Designing a minibinder against a Pseudomonas SocA domain protein

The surface our binder covers is formed by several helices and their neighbouring loops, mixing hydrophobic side chains with lysines and tyrosines. It belongs to a type II toxin-antitoxin system antitoxin SocA domain-containing protein from an unclassified Pseudomonas. Every structure and binding outcome here is computed rather than measured.

The target sequence is: MKNTLIEIINYIIAKHQPSKKISLSRLIKTIYLADWKESITNKKQITNIEWFFNLNGPYNSLILKESEKEKSIKITTTLTERGKKLTTLETTEEKKNHLDAETIKILDFVIEATKNKKHNDLVKLVASTYPVISSEKFHTLNLIKKAEEYKEYLDNTEAP

The starting binder, 85 residues long, is: GEEARKKVKEMLTDLAEFGAPPPNLIKLAQKLSPEEVFEILEEIFGPETFKPSKRWKERFKEAYENSKKGLHLLQKEIAYYAKKQ

Here is the predicted structure of the unmutated complex.
């Protein structure tokens, strides 16, 4: 069996710094960026999830649902001073992973590239990716197709 | 100045890593000289990798007046060097 979504989730949480405690928003965005990076590099995703352009950007409910099934993941939802929900995930134990080397390479790249980005900067990065800027909200984001469109834009010898 | 240069480097790095041109990239880059932009790209890719042609440099300098053309040239060049790594 190739990579599972829960193994990817566990890997990201375990690698998160300064603690093994990550916001749901950052987790989702990290997985999205990994799928997007893989799409522009190798015309595939590391996950099998179908991305959806939701109110707050690319989203898939399976990320939270799989995390909720995992006993080693503690999920905490609190309210900020402004009344917004903040959901965080943390691991209570180290788990073995069976991720292939290509997937680990992409995840490590994305984690390193984003580790010093604060929330607003991470939101801006995701919002600037071609699938988001070229799509309407409440539509599916086909990352492989979008990677092909982006390559065609780059291959054009003249500015559009 | 120093703040603009730092921000531009962050933006060009995001472009190199994820193909993600922030909306203000060209406007902020235009506060820097073309030579400063070239220095930043050399920092991102390394002097052994970043070796733009004289023709590309001239085209980029001319494109500063046209934000669409400038952005397109940056995206193409950065994508080229990102593949070489």
């Amino acid at each position: 069996m190739k990579n599972t979504l829960i193994e990817i989730i566990n890997y990201i949480i375990a690698k998160h710094q300064p603690s093994k405690k990550i916001s749901l928003s950052r987790l989702i965005k990290t997985i999205y960026l990994a799928d997007w990076k893989e799409s522009i590099t190798n015309k595939k995703q590391i996950t099998n999830i179908e991305w959806f352009f939701n109110l707050n950007g690319p989203y898939n409910s399976l990320i939270l649902k799989e995390s909720e099934k995992e006993k080693s993941i503690k999920i905490t939802t609190t309210l900020t001073e402004r009344g917004k929900k903040l959901t965080t995930l943390e691991t209570t134990e180290e788990k073995k992973n069976h991720l292939d080397a290509e997937t680990i390479k992409i995840l490590d790249f994305v984690i390193e590239a984003t580790k010093n980005k604060k929330h607003n900067d991470l939101v801006k990065l995701v919002a600037s990716t071609y699938p988001v800027i070229s799509s309407e909200k409440f539509h599916t984001l086909n990352l492989i197709k979008k990677a092909e469109e982006y390559k065609e834009y780059l291959d054009n010898t003249e500015a559009p | 100045g120093e703040e603009a240069r730092k921000k531009v480097k962050e933006m060009l790095t995001d472009l190199a890593e994820f193909g993600a041109p922030p909306p203000n990239l060209i406007k902020l880059a235009q506060k820097l000289s073309p030579e400063e932009v070239f220095e930043i790209l050399e920092e991102i890719f390394g002097p052994e990798t970043f070796k733009p042609s004289k023709r590309w440099k001239e085209r980029f300098k001319e494109a500063y007046e046209n934000s669409k053309k400038g952005l397109h040239l940056l995206q193409k060049e950065i994508a080229y060097y990102a593949k070489k790594q």

Each variant is made from the running best and compared with it.

Binder L15, in the first helix, only grazes target Y150. If L15→F were the only difference, would predicted binding remain the same? No, it would fall sharply. The phenylalanine still just brushes Y150. The binder's following loop gains contacts, but its F18 loses target K37 and its H72 stops packing against target Y153. Perhaps the larger ring shifts the binder's own packing.

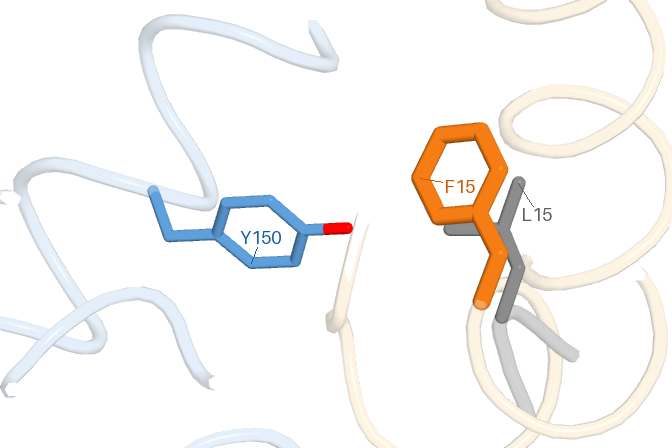
L15→F is shown beside target Y150, with the old side chain gray, the new one orange and target residues blue. Throughout, dashed lines are the polar contacts of just the one model drawn; some don't hold up in repeat predictions, and the text doesn't count them.

Binder D14, in the same helix, forms a salt bridge with target K117 and lies against L125. Suppose D14→V were present. Would the predicted binder be poorer? Yes, much poorer. Valine keeps the L125 contact but has no charge to offer K117, so the missing salt bridge is the likely cost.

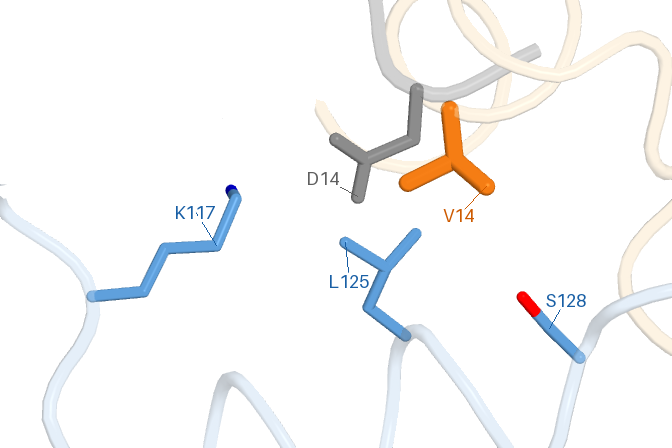
D14→V is shown with target K117, L125 and S128.

Binder E17, a turn further on, hydrogen-bonds through its backbone to target K37 and rests on F109. In which direction does E17→R push predicted binding? Upward. Arginine keeps both interactions and also reaches target A113, suggesting that its longer side chain covers more of this hydrophobic patch. The variant becomes the running best.

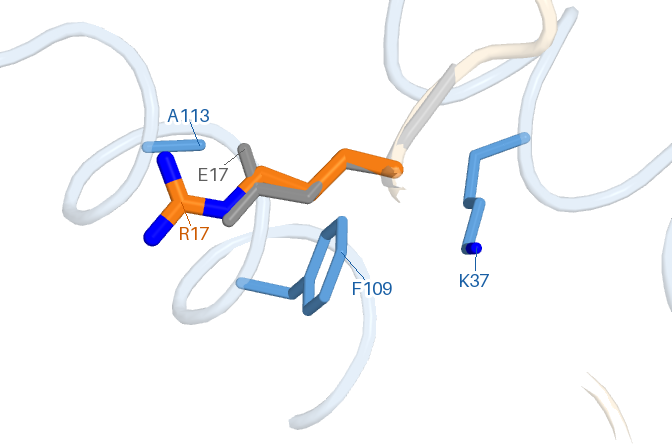
E17→R is shown with target K37, F109 and A113.

Binder R59, in the fourth helix, has no lasting contact with the target. Is R59→A predicted to be beneficial, detrimental or neutral? Neutral. Alanine makes no steady contact either, so the interface probably has little to gain or lose here. We keep R59.

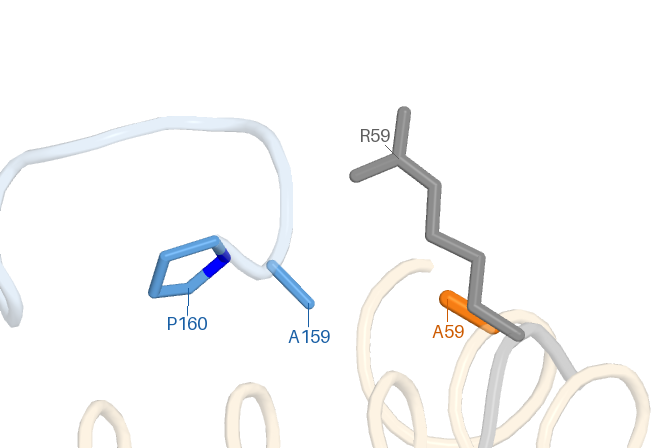
R59→A is shown with target A159 and P160.

Binder A20, in the loop after the first helix, sits against target S128 and T129. With A20→D as the only difference, would modelled binding hold steady? No, it would decrease. Aspartate touches the same residues, while binder H72 and K76 lose hydrogen bonds to the target backbone, H72 bonding to the Y153 side chain instead. A charged group may be awkward where a methyl group fits, so alanine stays.

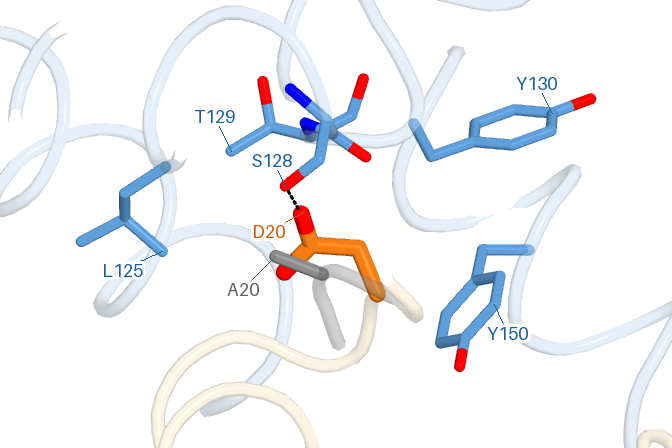
A20→D is shown with target L125, S128, T129, Y130 and Y150.

Binder P22, in that loop, scarcely meets target S128, while binder K76, in the fifth helix, lies on target L154 and hydrogen-bonds to the backbone of N156. Suppose P22→Y and K76→R were both present. Would we expect a poorer binder? No, a better one. Y22 spreads across target K124, L125 and S128. R76 bonds to the backbone of L154 and packs against L154 and T157, and binder Q75 gains a hydrogen bond to target Y150. Broader coverage plausibly helps, but we cannot divide the credit between the substitutions. Both enter the running best.

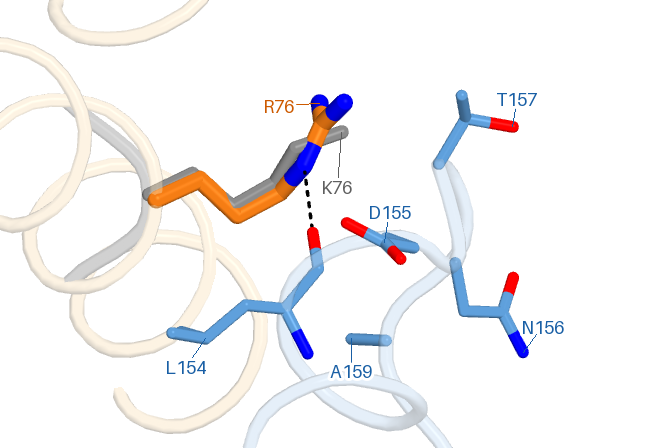
K76→R is shown with target L154, D155, N156, T157 and A159.

Binder Q75, in the fifth helix, now hydrogen-bonds to target Y150 and Y153 and packs against Y153. Which way does Q75→R move predicted binding? Steeply downward. Arginine retains the Y153 interactions but loses Y150. Binder H72 also stops packing on Y153, and R76 lets go of target L154. The longer side chain may unsettle this stretch of helix against the target.

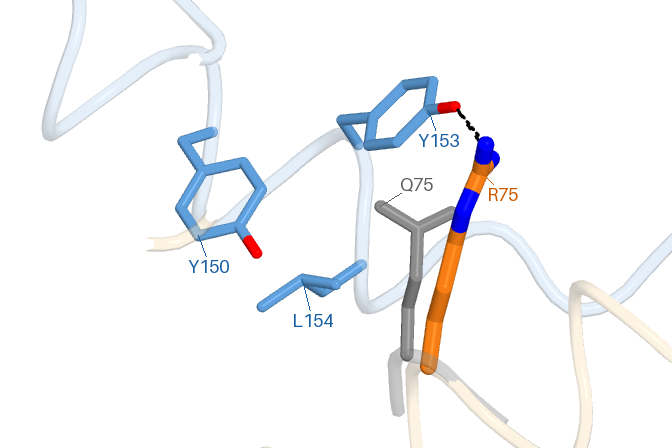
Q75→R is shown with target Y150, Y153 and L154.

Return to Q75 and its bonds to the target's tyrosines. Which label fits the prediction for Q75→Y: beneficial, detrimental or neutral? Detrimental. The ring lies against Y153 but bonds to neither tyrosine, and binder R76 loses its bond to the L154 backbone. Again, the site seems to suit glutamine's size and polar tip better than a bulkier group.

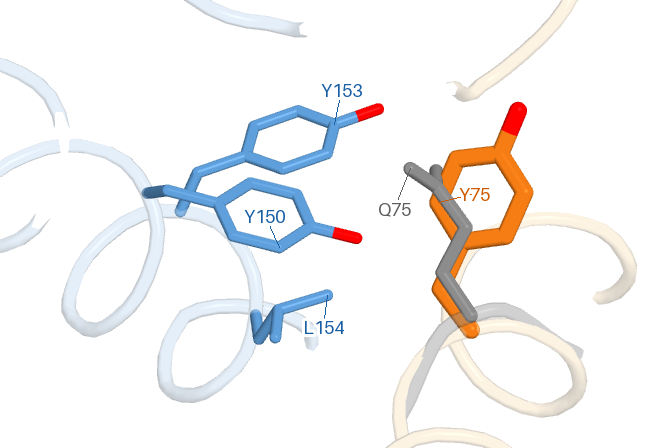
Q75→Y is shown with target Y150, Y153 and L154.

Binder D14 still pairs with target K117 and touches L125, and Q75 still bonds to Y150 and Y153. If D14→F and Q75→E were the only differences, would computed binding be unchanged? No, it would drop a long way. F14 packs against K117 and L125 without a salt bridge, and binder E10 pairs with K117 instead. E75 preserves glutamine's contacts. The valine variant makes us suspect the loss of D14, but the new charge at position 75 could also contribute.

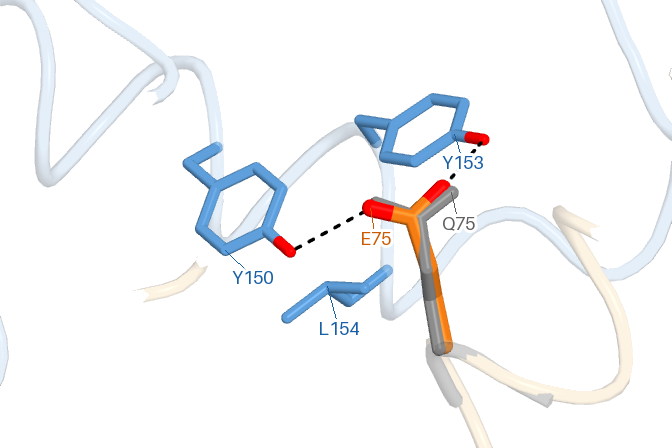
Q75→E is shown with target Y150, Y153 and L154.

Binder F18, in the first helix, nestles among target L33, F109, V110, A113 and L125, with a backbone hydrogen bond to W36. Suppose we make F18→S. Is the predicted binder poorer? Yes, far poorer. The variant cannot be placed on the target with confidence, so we cannot describe its contacts. A small, polar serine presumably leaves the hydrophobic pocket unfilled.

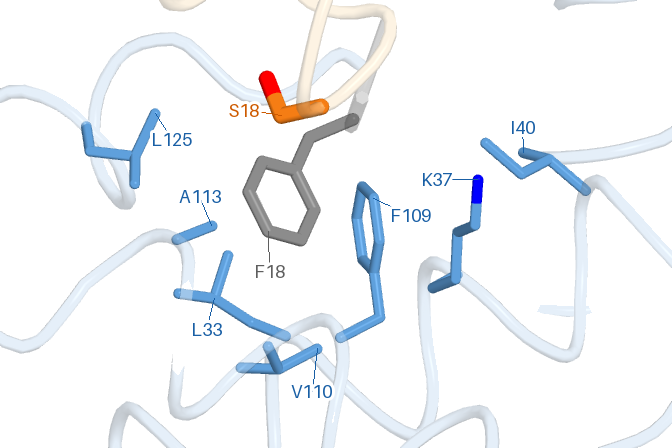
F18→S is shown with target L33, K37, I40, F109, V110, A113 and L125.

Binder P21, in the loop, leans on target I133. In which direction does P21→T push modelled binding? Upward. Threonine gives up I133 and forms a backbone-to-backbone hydrogen bond with target S128. Unlike proline, it has a backbone NH to donate, which may explain the gain. Binder F18 also packs against target K37 again, although A20 loses T129 and Q75 loses its bond to Y150. This variant is the new running best.

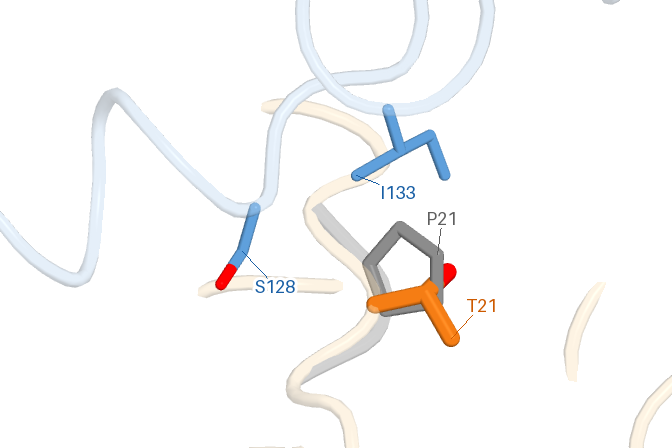
P21→T is shown with target S128 and I133.

Binder R17 contacts target K37, F109 and A113, while Y22 covers K124, L125 and S128. Taken together, are R17→I and Y22→K predicted to be beneficial, detrimental or neutral? Strongly detrimental. I17 keeps arginine's contacts, but K22 touches only K124, itself positive. Binder F18 loses K37 and F109, and E10 pairs with target K117 while coming close to the like-charged D121. Reduced packing is a plausible cause, though neither substitution can be blamed alone.

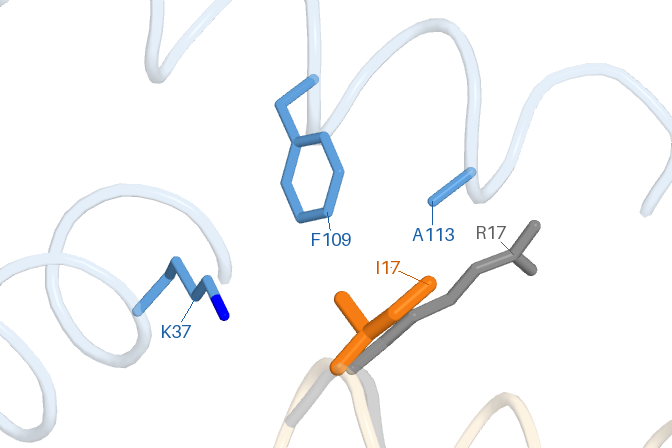
R17→I is shown with target K37, F109 and A113.

Binder A16, in the first helix, makes only glancing contact with target K37. If A16→F were the sole change, would predicted binding stay level? No, it would decrease greatly. The ring adds no real contact, and binder F18 loses its packing against K37. The contacts do little to explain so large a drop; crowding within the binder is one possibility.

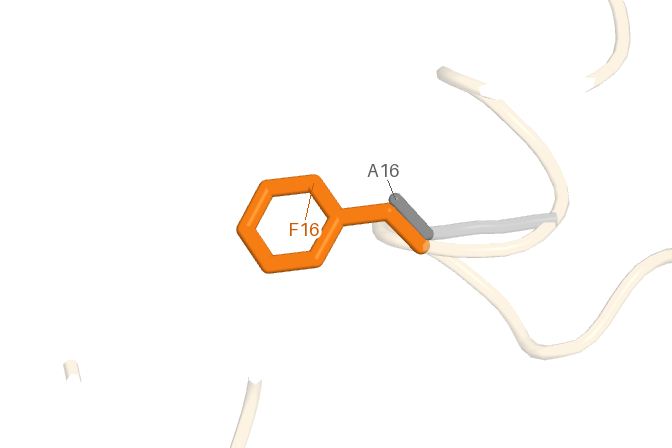
A16→F is shown with no target residue close enough to be drawn.

Consider binder Y22 again, lying over target K124, L125 and S128. Suppose Y22→F were present. Would we expect a poorer binder? Yes, a poorer one. Phenylalanine touches the same residues, so the contacts do not explain the result. Tyrosine's hydroxyl seems to matter, perhaps because it suits this partly polar surface.

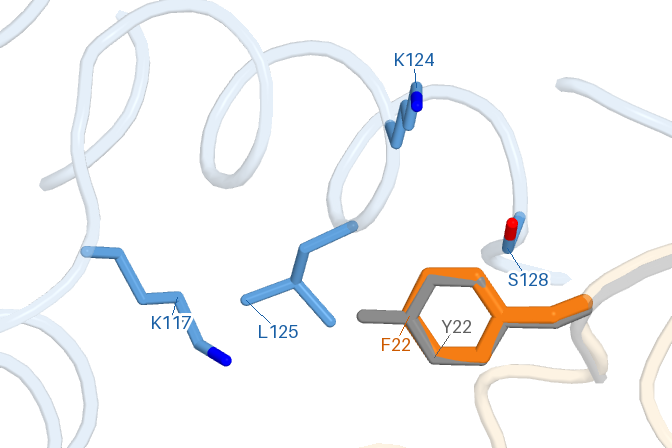
Y22→F is shown with target K117, K124, L125 and S128.

Binder Q75 at this stage hydrogen-bonds to target Y153 and packs against it. Where does Q75→I send predicted binding? Downward. Isoleucine keeps the packing but cannot make the bond. Binder A79 gains contact with target L154, while binder K83 approaches the like-charged target K151. The lost bond may contribute, but arginine kept it and fared badly, so shape and charge probably matter too.

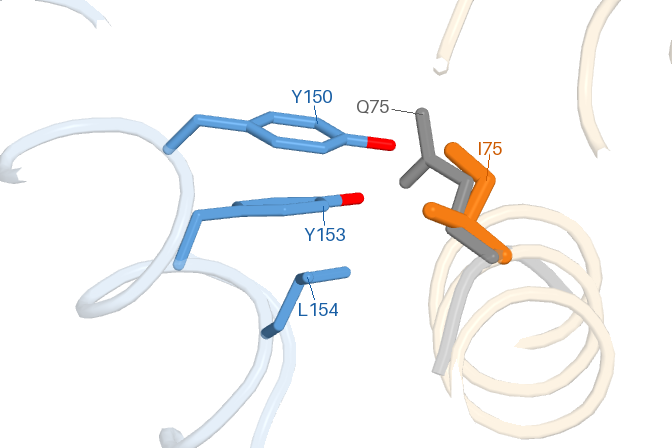
Q75→I is shown with target Y150, Y153 and L154.

The best design overall carries E17→R, P21→T, P22→Y and K76→R. It is predicted to bind far better than the starting design, with a confidently modelled interface.

Its sequence is: GEEARKKVKEMLTDLARFGATYPNLIKLAQKLSPEEVFEILEEIFGPETFKPSKRWKERFKEAYENSKKGLHLLQREIAYYAKKQ

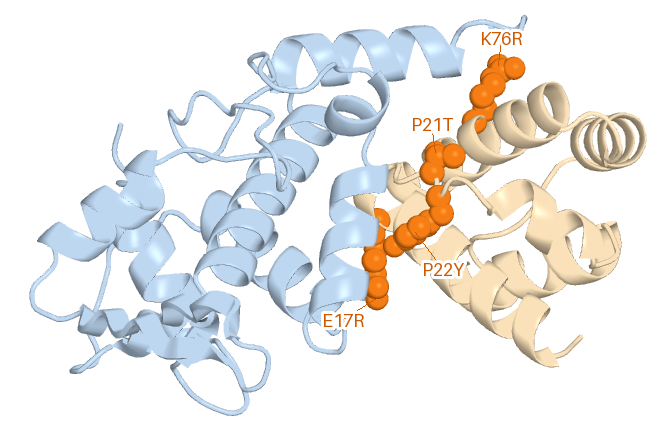
The final complex is shown with the target pale blue, the binder pale orange and the side chains that differ from the start as orange spheres.

What, then, does this target want? In the binder's first helix, the predictions favor a large hydrophobic ring, F18, in the pocket formed by target L33, F109, V110, A113 and L125. Beside it they favor an acidic D14 facing target K117 and a long R17 lying across F109 and A113. In the binder's loop, they favor a small, uncharged A20, a T21 whose backbone can bond to target S128, and a tyrosine at 22 over K124, L125 and S128.

In the binder's fifth helix, they favor a neutral, polar Q75 against target Y153. It is flanked by H72, never itself varied, and R76, tested only alongside Y22, which both hydrogen-bond to the target backbone.

The predictions argue against phenylalanine at binder positions 15 and 16, which hardly reach the target, and against removing the charge at 14, the ring at 18 or the hydroxyl at 22. They also disfavor aspartate at 20 and arginine, tyrosine or isoleucine at 75.